# A nanobody against a DUF1905 domain-containing protein

The starting design was a 125-residue nanobody, modelled against strands and adjoining loops of a DUF1905 domain-containing protein from Chloroflexota.

Target sequence: MSTTVEKTFVATVQIEGSFIFVALPFSPRQIWGARPRYRVAGTINGIPVSGTLGALQQDYFLRLSKAWLRDSGIEPGTHVTVQLTVISSDT

Starting nanobody: QVQLVESGGGVVQPGRSLRLSCAASGSGYEILVMGWYRQAPGKQRELVASIIVGSGSTNYADSVKGRFTISRDNSKNTMYLQMNSLKPEDTAVYYCYAFAIDRANFDNDDAEIYWGQGTQVTVSS

The two are predicted to dock like this:
Amino acid sequence: MSTTVEKTFVATVQIEGSFIFVALPFSPRQIWGARPRYRVAGTINGIPVSGTLGALQQDYFLRLSKAWLRDSGIEPGTHVTVQLTVISSDT
Amino acid sequence: QVQLVESGGGVVQPGRSLRLSCAASGSGYEILVMGWYRQAPGKQRELVASIIVGSGSTNYADSVKGRFTISRDNSKNTMYLQMNSLKPEDTAVYYCYAFAIDRANFDNDDAEIYWGQGTQVTVSS
């Protein structure tokens, strides 16, 4: 397993229909290099999260579950601190 | 599965210190985040501190900042919570957790939280 750069940023938890997510305000390629996918792990307001970044056009986002949001106590639309790094990949 | 073994709880006077330990074991899993929650009687479980295993970055609840320090032993999957300047308000059951993903399921993003049994910390005047 290898250690990669951690990126810390402020985002909002957004809800659009059934999708709950935070958007990345940067290009993952610029931080972690070109990859076929970006599997990430870290925290939102200290609460653990992981997932594979989704892409829509030129934007990337981390999807969150309803259960995660409910258990987090975070009010959607407010600012949160996100800390993410890419986890173990040699692909 | 990830197995968690906690230790270090006890009864102390206000202003004193305790150090909690949490040893994680198991194979076939990657631990992504570790940390501590606590639950006082009649209250909801609350996050105390977390550490991102890969980067070492930490987070703390506002109520413990400056008093508690989370750390991890580089050579082991062992996590510590140093609790200084303890107050009666810190009285709770403290639960170690590990947020981990099965290495065979990295593509499915099926990370889960595993909990320790809890250890009682009592700060009494």

Residues are numbered sequentially along each chain, without an antibody numbering scheme. CDR1 residues L32 and V33 lay against target A41, G42, T43, P48 and I87. CDR2 hydrogen-bonded to target E6, G46 and Q83, while CDR3 covered target P48 to T52 and reached R39.

Nothing was measured in a laboratory: every structure and outcome here was computed. Each design made one or two swaps in the incumbent, the best nanobody so far, and was compared with it.

## CDR3 over the target's P48 loop

The first design made the swap F99R in CDR3, where the phenylalanine had rested on target P48, V49 and S50. Introducing it was predicted to lower binding sharply. The variant could not be placed reliably on the target, so its contacts are unknown. A flexible, charged arginine was probably a poor substitute for a ring covering this largely nonpolar patch.

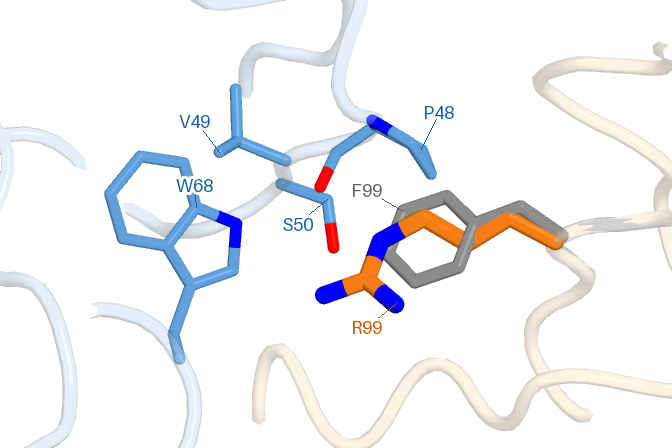
F99R laid onto the earlier pose near target P48, V49, S50 and W68, with the old side chain gray, the new one orange and target residues blue. These views use one predicted model apiece and draw its polar contacts as dashes; the text follows the consensus of the predictions, so the two can differ.

## CDR2 and CDR3 along the target's strands and loops

S55G removed a CDR2 serine that lay against target E6 and hydrogen-bonded to it. With this swap, predicted affinity held steady. The glycine only grazed target T4, E6 and T85, suggesting that the serine's bond was dispensable. The starting design remained the incumbent.

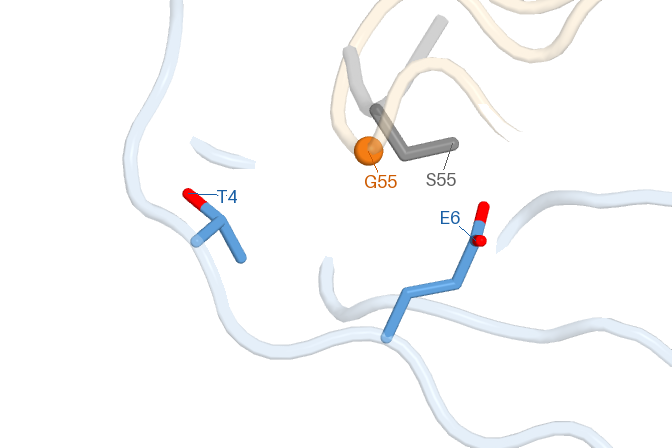
S55G beside target T4 and E6.

The next design paired G54A in CDR2 with I113M in CDR3. The old residues had only brushed target T3 and P48, respectively. The computed binding call was a gain, and this became the incumbent. A54 made slight contact with target T85, while M113 settled against P48. Methionine's longer, flexible chain may have reached the proline ring more easily, though neither swap was tested alone.

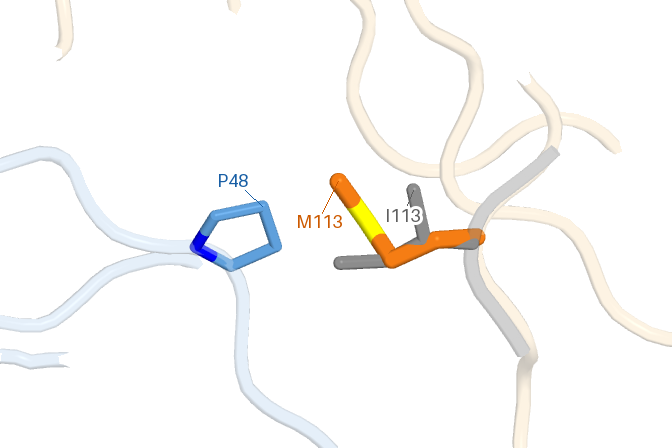
I113M beside target P48.

S50D and S57T replaced CDR2 serines that hydrogen-bonded to the target's G46 backbone and to its E6, respectively. Introducing the pair greatly lowered predicted binding. D50 barely reached target T43 and G46, and T57 touched E6 without bonding to it. Binder V33 also lost target T43, and binder S55 its bond to E6. Aspartate cannot donate a hydrogen bond to a backbone carbonyl, and branched threonine may have strained the loop; either could have contributed.

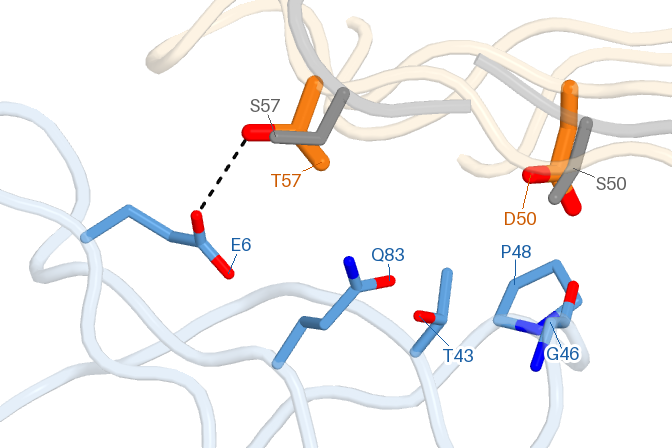
S50D and S57T with target E6, T43, G46, P48 and Q83.

I52M and S55R changed the isoleucine seated on target G42, T43 and Q83 and the serine bonded to target E6. When the binder carried both, its expected affinity fell. M52 kept G42 and Q83 but traded T43 for E6 and T85, and R55 lay against E6 without forming a salt bridge. Binder S50 moved against target G46, while binder V33 lost P48. The longer side chains may have shifted the nanobody's seating.

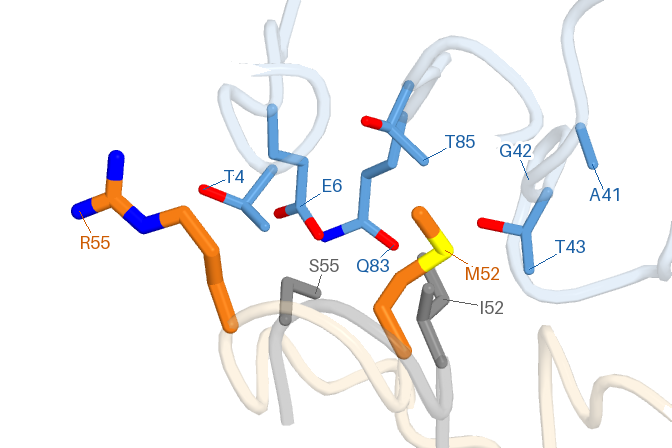
I52M and S55R with target T4, E6, A41, G42, T43, Q83 and T85.

A54H enlarged a residue that had just skimmed target T85. The predicted binding call was no change, so the incumbent stayed. The histidine lightly touched target T4, and binder D110 gained a salt bridge to R39 without evident benefit. Position 54 seemed to have room to spare.

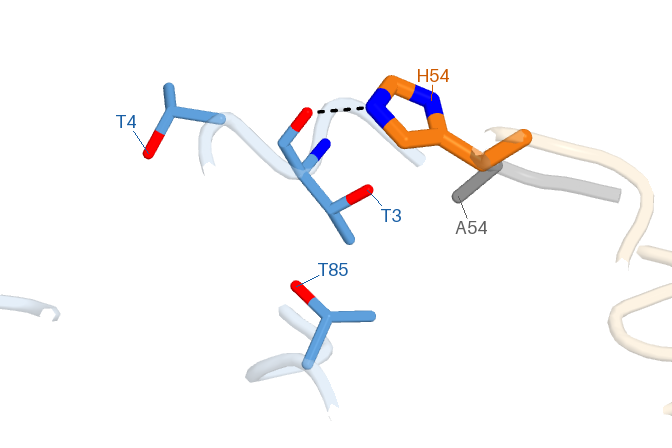
A54H near target T3, T4 and T85.

M113R replaced the methionine lying on target P48. Introducing arginine was predicted to lower binding. It still lay on P48, so the contacts alone did not explain the loss. Plausibly, bringing a charge against the proline ring cost hydration that neither isoleucine nor methionine had to give up.

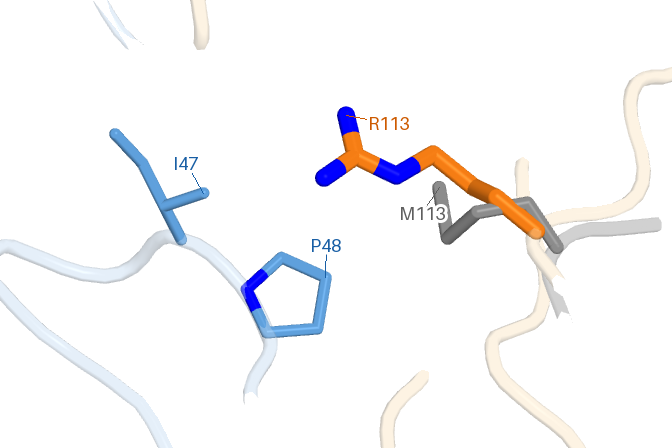
M113R beside target I47 and P48.

A54V revisited the alanine at the edge of target T85. With valine there, modelled affinity held steady, and alanine was retained. V54 rested against target T4, and binder N59 gained a hydrogen bond to T43. As with histidine, extra bulk appeared to be tolerated but unrewarded.

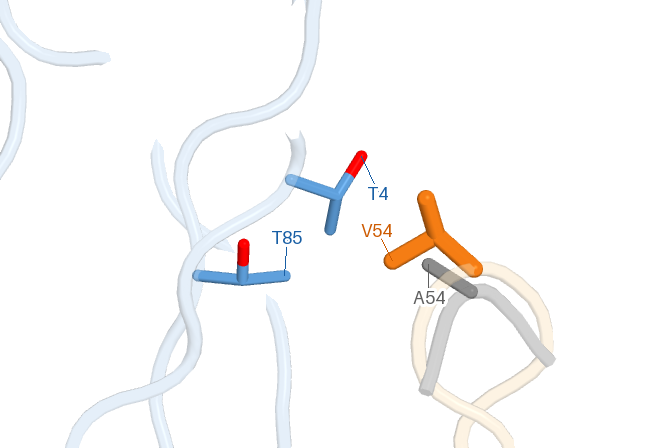
A54V between target T4 and T85.

D107Y removed a CDR3 aspartate that formed a salt bridge with target R37. The computed call was no change in binding, and the swap was set aside. The tyrosine found no lasting partner on the target. The bridge had probably been worth little, as is common when water competes for both charges.

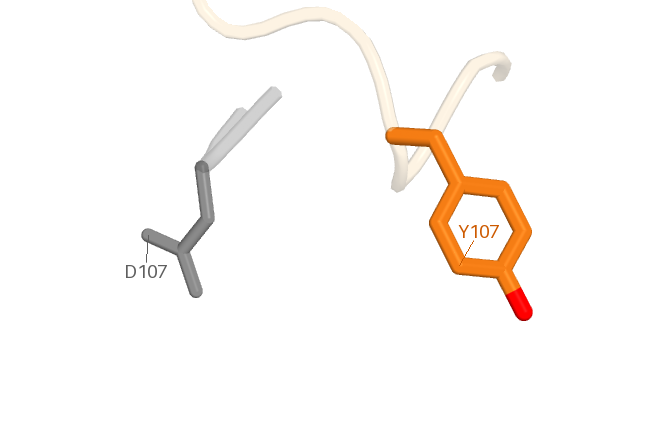
D107Y with the old binder laid onto the new pose and no target residue close enough to be drawn.

S57G removed the other CDR2 serine hydrogen-bonded to target E6. Introducing it raised predicted binding, making this design the incumbent. G57 bonded to E6 through its backbone instead. Binder T58 gained a backbone hydrogen bond to target Q83 and binder S55 came against T85, although binder V33 lost T43. Glycine probably let the loop settle in a way that serine or threonine would hinder.

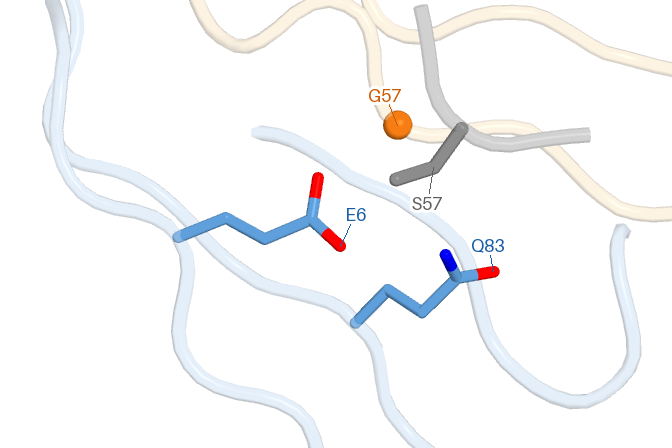
S57G with target E6 and Q83.

## CDR1 and CDR2 at the target's chain ends

E30L in CDR1 came with S50G in CDR2. The glutamate had grazed target S88, and the serine had bonded to the backbone of target G46. With both swaps, expected affinity rose, and the design became the incumbent. L30 lay against target T91, while G50 made no steady contact. Binder A54 formed a backbone-to-backbone hydrogen bond with target T4, and binder R103 bonded to the S89 backbone. Binder G57 lost its bond to E6, and binder N59 left G46. Removing a charge near target D90, or making room at binder position 50, might have helped; the two effects could not be separated.

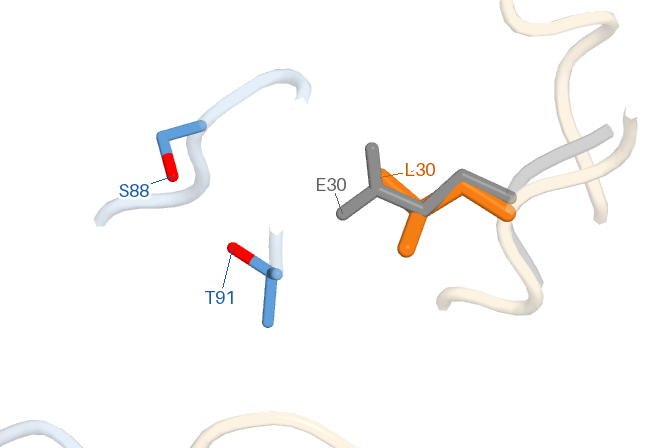
E30L near target S88 and T91.

S55R returned, now with T58P. The serine had bonded to target E6 and touched T85, and the threonine's backbone had bonded to target Q83. The predicted binding call was a large loss. R55 merely brushed target T3, and P58 scarcely met Q83. Binder A54 lost its bonding to T4, binder D109 exchanged its R39 salt bridge for a backbone hydrogen bond, and binder N59 regained G46. Proline lacks an amide hydrogen and restricts the backbone, so it may have disrupted CDR2. However, R55 had now appeared in two losing pairs and could have shared the blame.

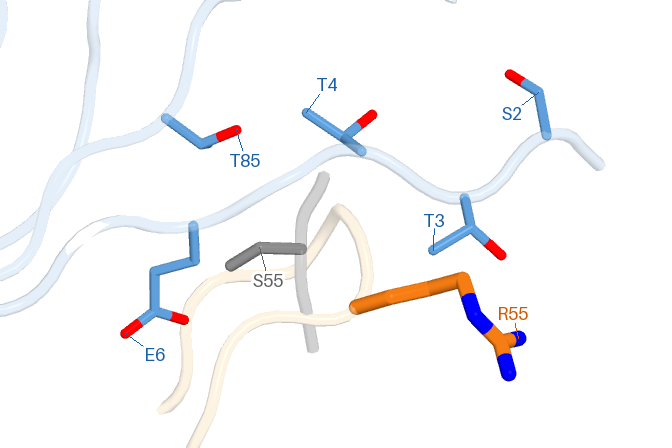
S55R near target S2, T3, T4, E6 and T85.

L30I altered the leucine resting on target T91. Introducing isoleucine left predicted binding intact, and leucine was kept. I30 lay against target S89 instead, suggesting that the target's tail accepted either nonpolar shape.

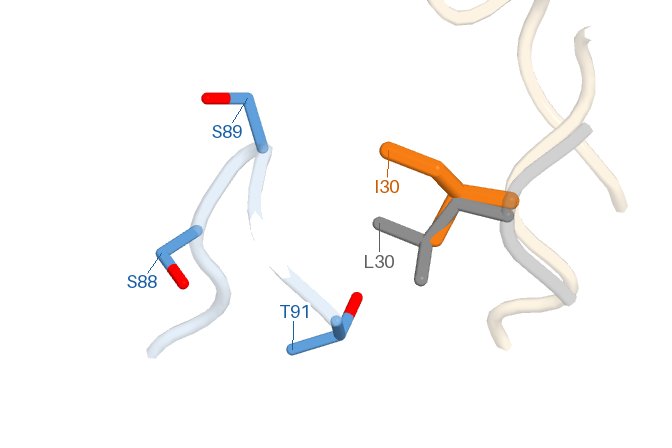
L30I beside target S88, S89 and T91.

## The target's arginines and central face

D107L replaced an aspartate that by now bridged both target R37 and R39. When the binder carried leucine, its computed affinity held steady, and the incumbent stood. L107 made only glancing contact with the arginines. Like the tyrosine before it, this implied that the charge at position 107 contributed little.

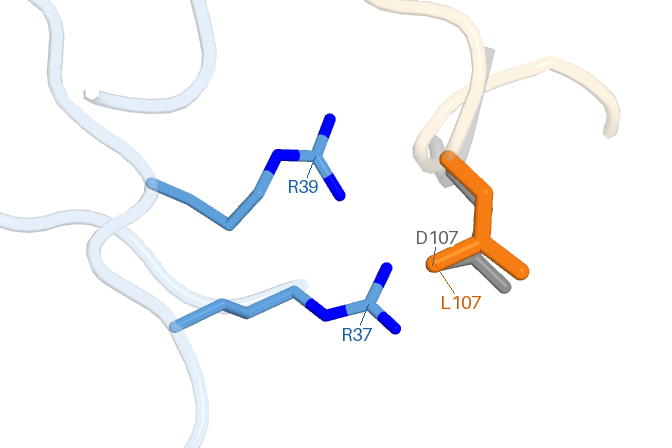
D107L near target R37 and R39.

T58D and D109E were made together. T58 had bonded to target Q83 through its backbone, while D109 had bridged target R39 and touched G51. The modelled binding call was no change, and neither swap was kept. D58 preserved the backbone bond, which suggested that the main chain mattered more there than the side chain. E109 only brushed R39, so that salt bridge also looked expendable.

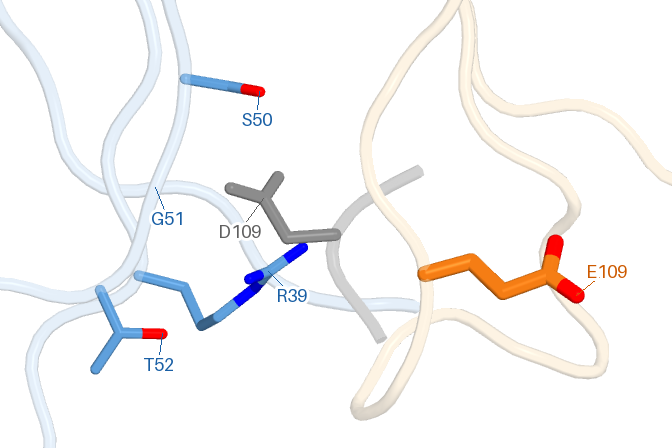
D109E with target R39, S50, G51 and T52.

Y97R replaced a CDR3 tyrosine lying against target P48. Introducing it was predicted to leave binding intact, and the incumbent was retained. R97 had no steady target contact. It may have kept its charge away from the proline, which binder V33, F99 and M113 could still cover.

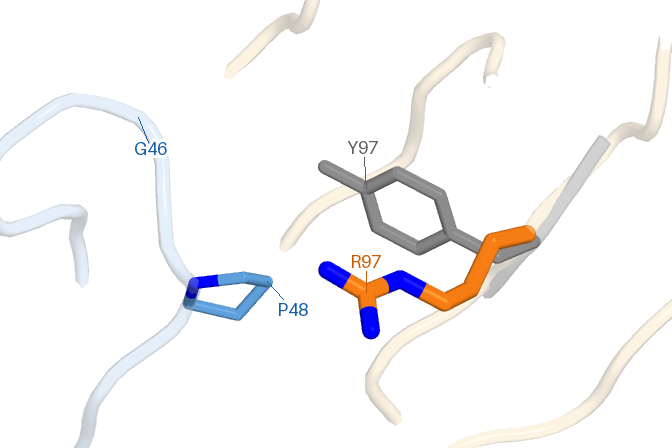
Y97R near target G46 and P48.

## The interface as a whole

The best design carried E30L, S50G, G54A, S57G and I113M. Its interface was modelled with confidence, and its predicted binding was far better than that of the start.

Final nanobody: QVQLVESGGGVVQPGRSLRLSCAASGSGYLILVMGWYRQAPGKQRELVAGIIVASGGTNYADSVKGRFTISRDNSKNTMYLQMNSLKPEDTAVYYCYAFAIDRANFDNDDAEMYWGQGTQVTVSS

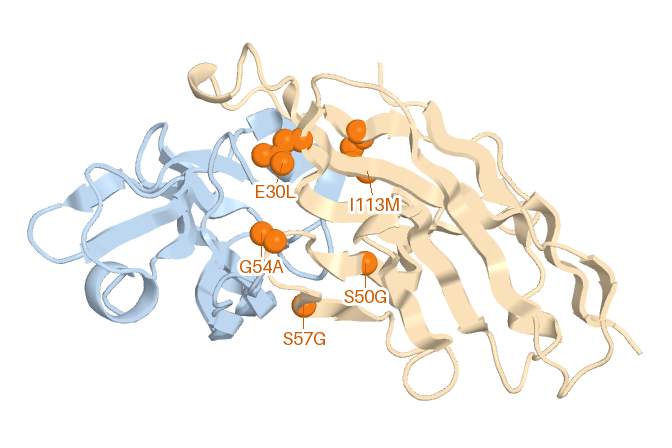
The final complex, with the target pale blue, the binder pale orange and side chains that differ from the start as orange spheres.

The predictions favored nonpolar cover for target P48 and its neighbors, above all phenylalanine at binder position 99, supported by methionine at 113. Arginine was unfavorable at both, though tolerated at 97. Binder L32, V33 and I52 covered the adjoining target surface around A41, G42 and I87, but their individual importance was not tested.

Toward target T4, E6 and Q83, the predictions favored a compact CDR2 with glycine at 57 and a backbone free to hydrogen-bond. The best design also had glycine at 50 and leucine at 30, which isoleucine could replace. Alanine, valine and histidine served about equally at 54, and salt bridges to target R37 and R39 appeared optional. The swaps to treat warily were S50D, I52M, S55R, S57T and T58P, although each was seen only as part of a pair.